Ranking variants of a minibinder against the chaperone NapD

The starting design is an 87-residue minibinder of three helices and two strands, modelled against NapD from Gammaproteobacteria.

Target: MAQEEVHISSLVVHVKPEYLEEVKAQILEMPNTEIPGESPEGKIIVVLETANQGYVTDTIDKINNLEHVLITFLVYHQIEHFDSQSEDDS

Starting design: GPAEALEEAEIQAMADRMVKRMLSQFDAKELAAAIKEKERTGKKIVMQMGATYFSKKESTKKEFRAAKLALKEFGIELLKQVEAAMQ

Here is the predicted structure of the unmutated complex.
């Protein structure tokens, strides 16, 4: 049976500090993104949840192409194998 | 109720262990140095400094929730360490 996998990635996005709120809003418009933290120095922590590796790279590229984004670091990439039947209906 | 509170505490404890393991695998000073170097050059680039980590072959819903929480908490703590390293 197919097992679902979910990619969870943590990014550090460095932006021009004066545009911090604008860039945050643009990132949050992207599906499945969260921003658990930032610094006034222009660093944003982005966590994204995607269905596969291709969507991870596509989202990172979109973030890096936003105006005022200087650097995008992928700092952790975790894959969870999620079986919808694993505990409830065995 | 109290069962939900115990489950949340269990998830948090799992996440705390994951965060500790994730942080032990990274050097915040190296990340801080990379940021400073790229700011100096002005180049707009994507960098990967992280490790790909596979959890167990079968993740429970609790484990998934813990992993997602851990990645958020890891990011926040890493940011603190990077800012401290940058002075």

The binder's strands and adjoining loops pair with the target backbone from T72 to H81. Helix 2 covers target F73, while helix 3 crosses the target's sheet near I8, S10 and Y76. All structures and outcomes here are computed, not measured. Each design edits the template, meaning the best binder so far.

Design 1. Is there any binding benefit from L71H?

Prediction: Yes, a benefit. In helix 3, leucine rests against target I8, S10 and Y76. Histidine keeps I8 and Y76, reaches target S9 and V47, and hydrogen-bonds to target S10 and Q78. A polar ring seems to suit this partly polar site. This becomes the template.

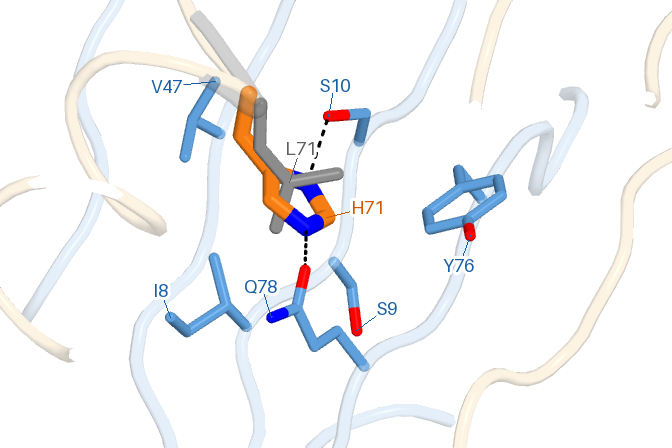
L71H, with the old side chain gray, the new one orange, and target I8, S9, S10, V47, Y76 and Q78 blue. Each close-up shows one of several predicted models, with close polar atoms joined by dashes; the text follows the consensus of the predictions, so the two can differ.

Design 2. How would you characterise binding after A34E+S55Y+H71T?

Prediction: Greatly impaired. Binder E34 leaves target F73, while loop residue Y55 settles against target I79 and H81. Threonine 71 lacks histidine's hydrogen bonds to target S10 and Q78, a plausible cost, although the edits are not separated.

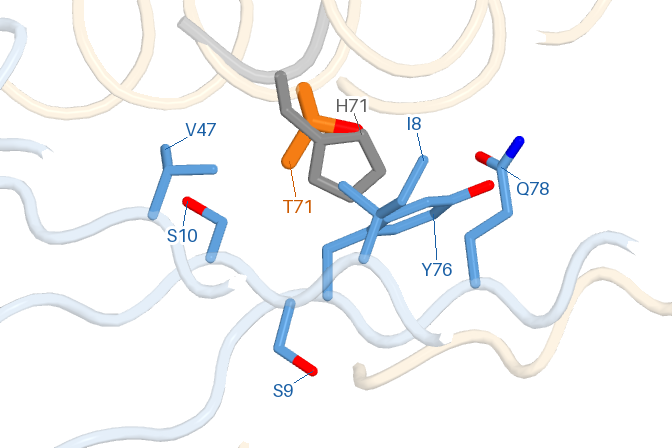
H71T among target I8, S10, V47, Y76 and Q78.

Design 3. Does binding get worse or better with E58D+L78F?

Prediction: Worse, most likely. Loop residue 58 escapes the like charge of target D83 and hydrogen-bonds to target Q3 and the H81 backbone. Binder F78 still touches target V75, but binder F74 and M86 lose target Y76 and K43, respectively. The larger ring may unsettle helix 3, though either edit could be responsible.

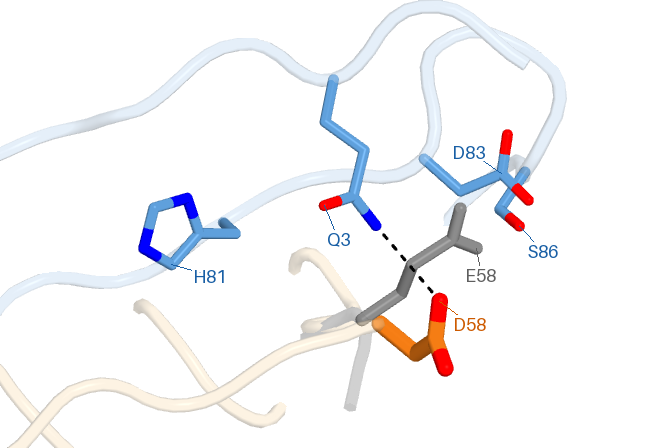
E58D near target Q3, H81 and D83.

Design 4. Is A34W likely to make the binder stickier?

Prediction: No, likely unchanged. Alanine in helix 2 touches target F73, whereas tryptophan finds no lasting partner, suggesting that this small contact is dispensable.

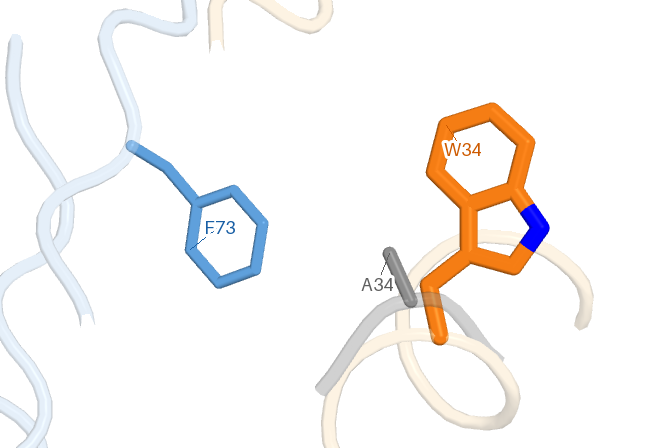
A34W beside target F73.

Design 5. Is I45G+F54E bad news for binding?

Prediction: No, expected binding rises. Glycine preserves strand 1's backbone pairing with target T72. In strand 2, glutamate keeps phenylalanine's contact with target I79 and adds a hydrogen bond to target H81. That may outweigh its approach to acidic target E5, but neither edit is tested alone. Both enter the template.

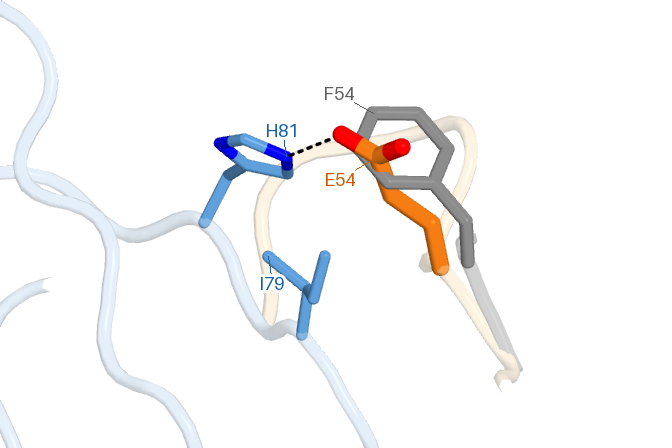
F54E beside target I79 and H81.

Design 6. Does E58K bring any binding benefit?

Prediction: No benefit, no harm. Lysine removes the like-charge pairing with target D83, but gives up a hydrogen bond to that residue's backbone and contact with target F82. These effects may cancel.

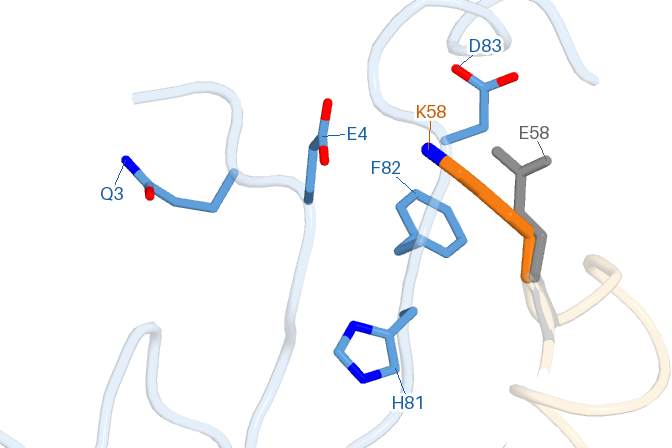
E58K near target H81, F82 and D83.

Design 7. What is the binding outcome of K61A?

Prediction: Unchanged binding. This helix 3 lysine only grazes target S86, E87 and D88, so alanine, which makes no stable contact, probably sacrifices little.

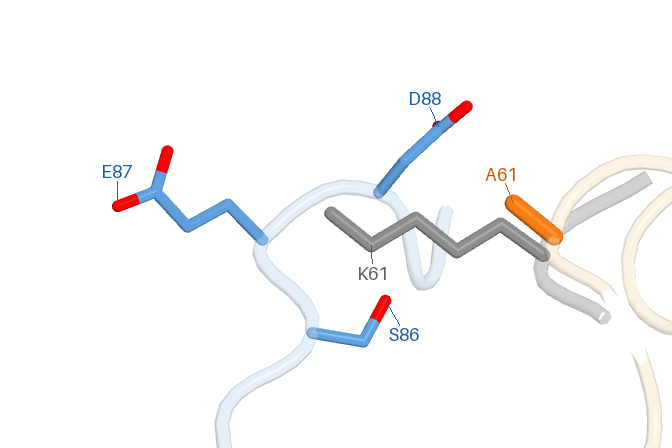
K61A near target S86, E87 and D88.

Design 8. Is binding worse or better with F64R?

Prediction: Better, most likely. Phenylalanine in helix 3 touches target V6, I8, E49, E80 and F82. Arginine retains only E80 and F82 but forms a salt bridge with target E87. Positive charge appears to suit these acidic surroundings, and the template takes the edit.

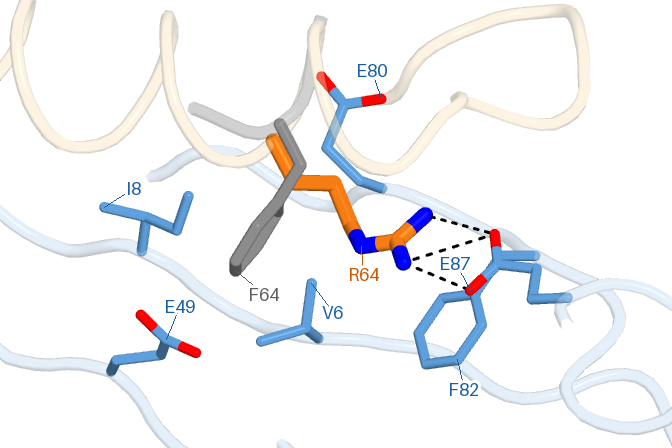
F64R among target V6, I8, E49, E80, F82 and E87.

Design 9. Is M49W likely to tighten binding?

Prediction: No, likely unchanged. The loop methionine lies against target F73 and pairs with the target L74 backbone. Tryptophan loses both interactions, perhaps offset by gains elsewhere, including a backbone bond between binder G45 and target L70.

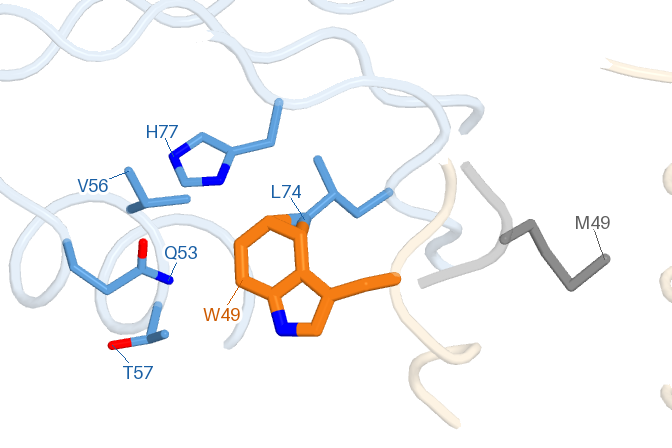
M49W, with the old binder laid onto the new pose, near target Q53, V56, T57, L74 and H77.

Design 10. Is A34L bad news for binding?

Prediction: No, it is neutral. Leucine touches target F73 as alanine does, with no evident reward for its bulk. Binder Q25 loses a hydrogen bond to target Y76, among other shifts, without a net penalty.

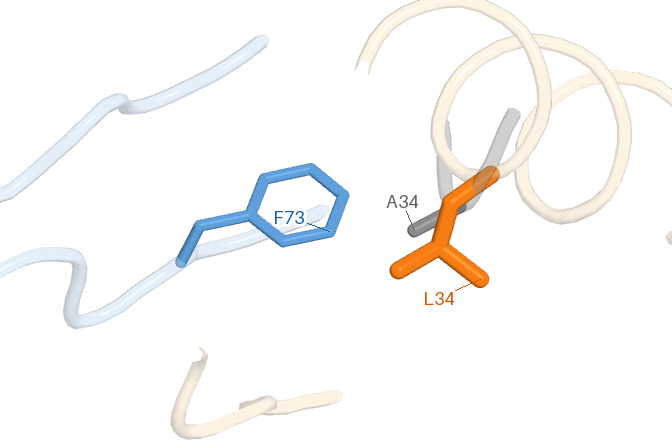
A34L beside target F73.

Design 11. Is there any benefit from E58K now that the template carries R64?

Prediction: Neither benefit nor harm. Lysine keeps contact with target F82, hydrogen-bonds to target Q3 and removes the like charge near target D83. Hydrogen bonds lost from binder T52 and S55 may offset this.

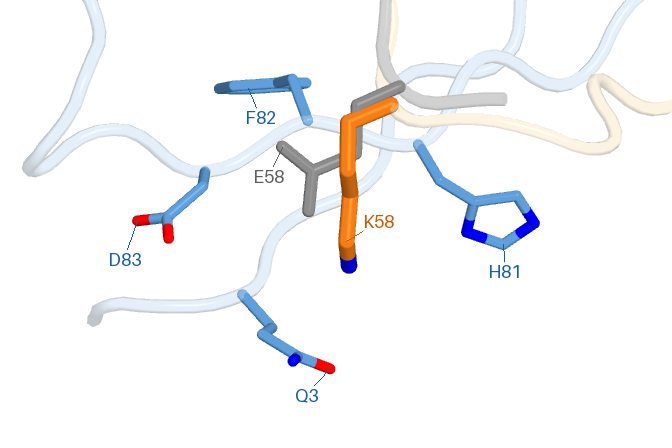
E58K near target Q3, H81, F82 and D83.

Design 12. How would you characterise binding after V46L+S59Y?

Prediction: Severely impaired. In strand 1, leucine keeps target I60 but trades target N64 for T72. Tyrosine 59 reaches target Q78 but loses serine's side-chain bond to the target H81 backbone, and binder R64 leaves target E80. Either larger residue could be crowding its site.

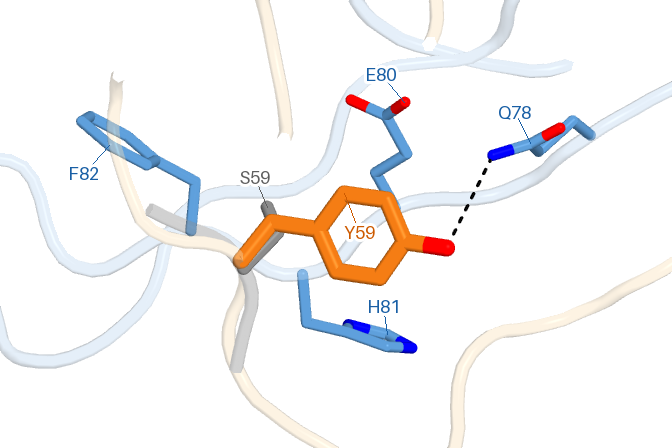
S59Y near target Q78, E80, H81 and F82.

Design 13. Does binding get worse or better with S59H+A67L+K72S?

Prediction: Much worse, most likely. Histidine 59 hydrogen-bonds to target E80 but abandons the target H81 backbone, and serine 72 forfeits the salt bridge to target E34. Leucine 67 gains contact with target I8, Q78 and E80, while binder H71 loses some packing. The blame cannot be assigned to one edit.

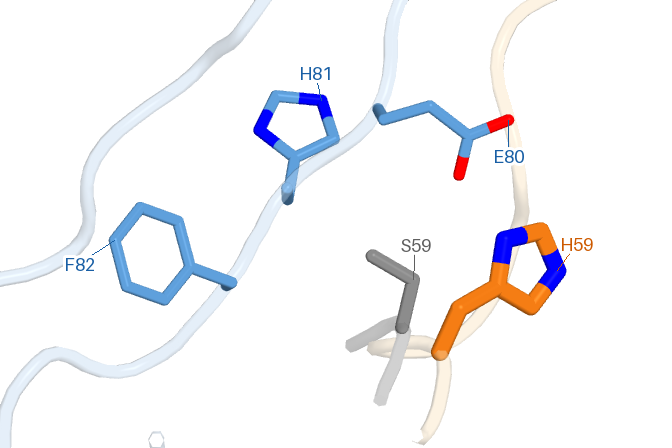
S59H near target E80, H81 and F82.

Design 14. Is M49F+Y53K+E58K likely to make the binder stickier?

Prediction: No, likely far less sticky. Binder F49 preserves methionine's contacts, and K58 gains a salt bridge to target D83. In strand 2, lysine 53 keeps the backbone pairing but loses tyrosine's contact with target Q78. Since E58K alone is neutral, suspicion falls on the other edits, particularly the loss of tyrosine's ring.

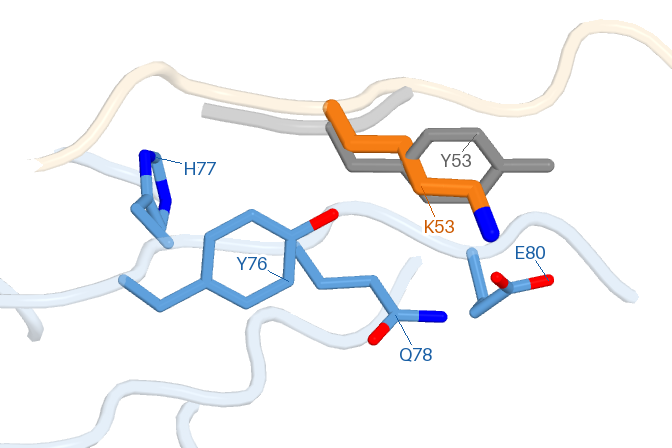
Y53K near target Y76, H77, Q78 and E80.

Design 15. Is F26V+M49I+E58K bad news for binding?

Prediction: No, modelled binding improves. Loop residue V26 largely withdraws from target V75, isoleucine 49 keeps target F73 and L74, and lysine 58 hydrogen-bonds to target Q3 while touching H81 and F82. Binder Q25 and A51 gain packing against target Y76, as does binder I35 against target H14. The combination may seat the binder better, though no single edit earns the credit. All three enter the template.

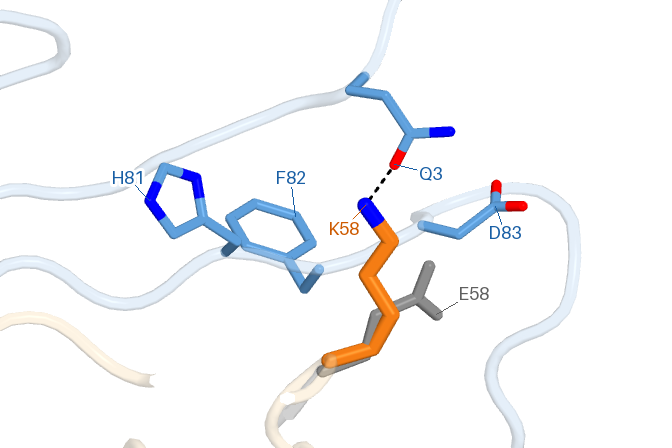
E58K beside target Q3, H81, F82 and D83.

Design 16. Is there any binding benefit from R21L+K44F+Y53Q?

Prediction: None, it is a large liability. Leucine 21 reaches target F73, while its helix 1 neighbours M22 and Q25 leave target Y76. Phenylalanine 44 cannot reproduce lysine's side-chain bonds to the backbone of target N64, L66 and V69. Glutamine 53 loses contact with target Q78. Any of these could contribute.

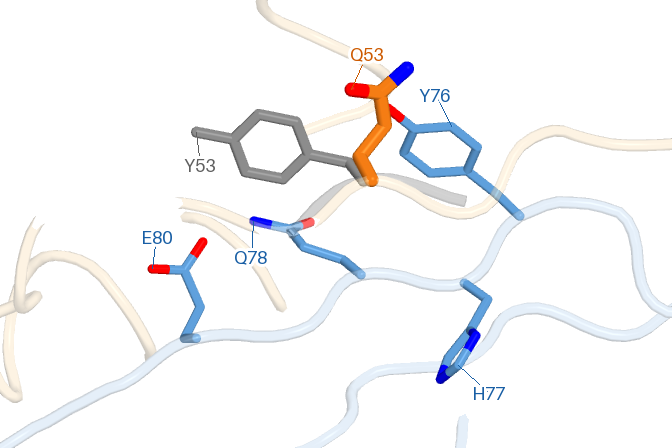
Y53Q near target Y76, H77, Q78 and E80.

The best overall is design 15, which carries F26V+I45G+M49I+F54E+E58K+F64R+L71H. It ranks far above the start, and its interface is predicted with confidence.

Final design: GPAEALEEAEIQAMADRMVKRMLSQVDAKELAAAIKEKERTGKKGVMQIGATYESKKKSTKKERRAAKLAHKEFGIELLKQVEAAMQ

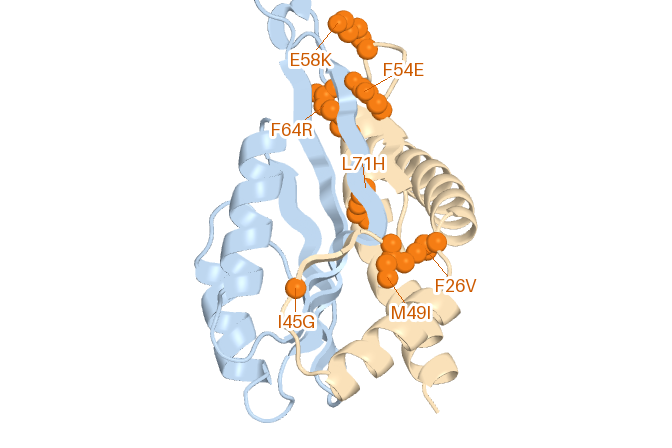
The final complex, with the target pale blue, the binder pale orange and side chains that differ from the start as orange spheres.

Against NapD, the predictions favor backbone pairing along target T72 to H81, with nonpolar side chains covering target F73 and V75. The clearest preferences, each from a single edit, are histidine at binder position 71, bonding to target S10 and Q78, and arginine at 64, reaching target E87.

Combined edits suggest, less firmly, keeping the binder's aromatic Y53, small polar S59, compact V46 and lysines at 44 and 72, with a hydrogen-bonding residue at 54. Binder positions 34, 49, 58 and 61 tolerate the single edits tried. The predictions favor avoiding bulky rings at 59, and replacements at 53 or 71 that lose contact with target Q78.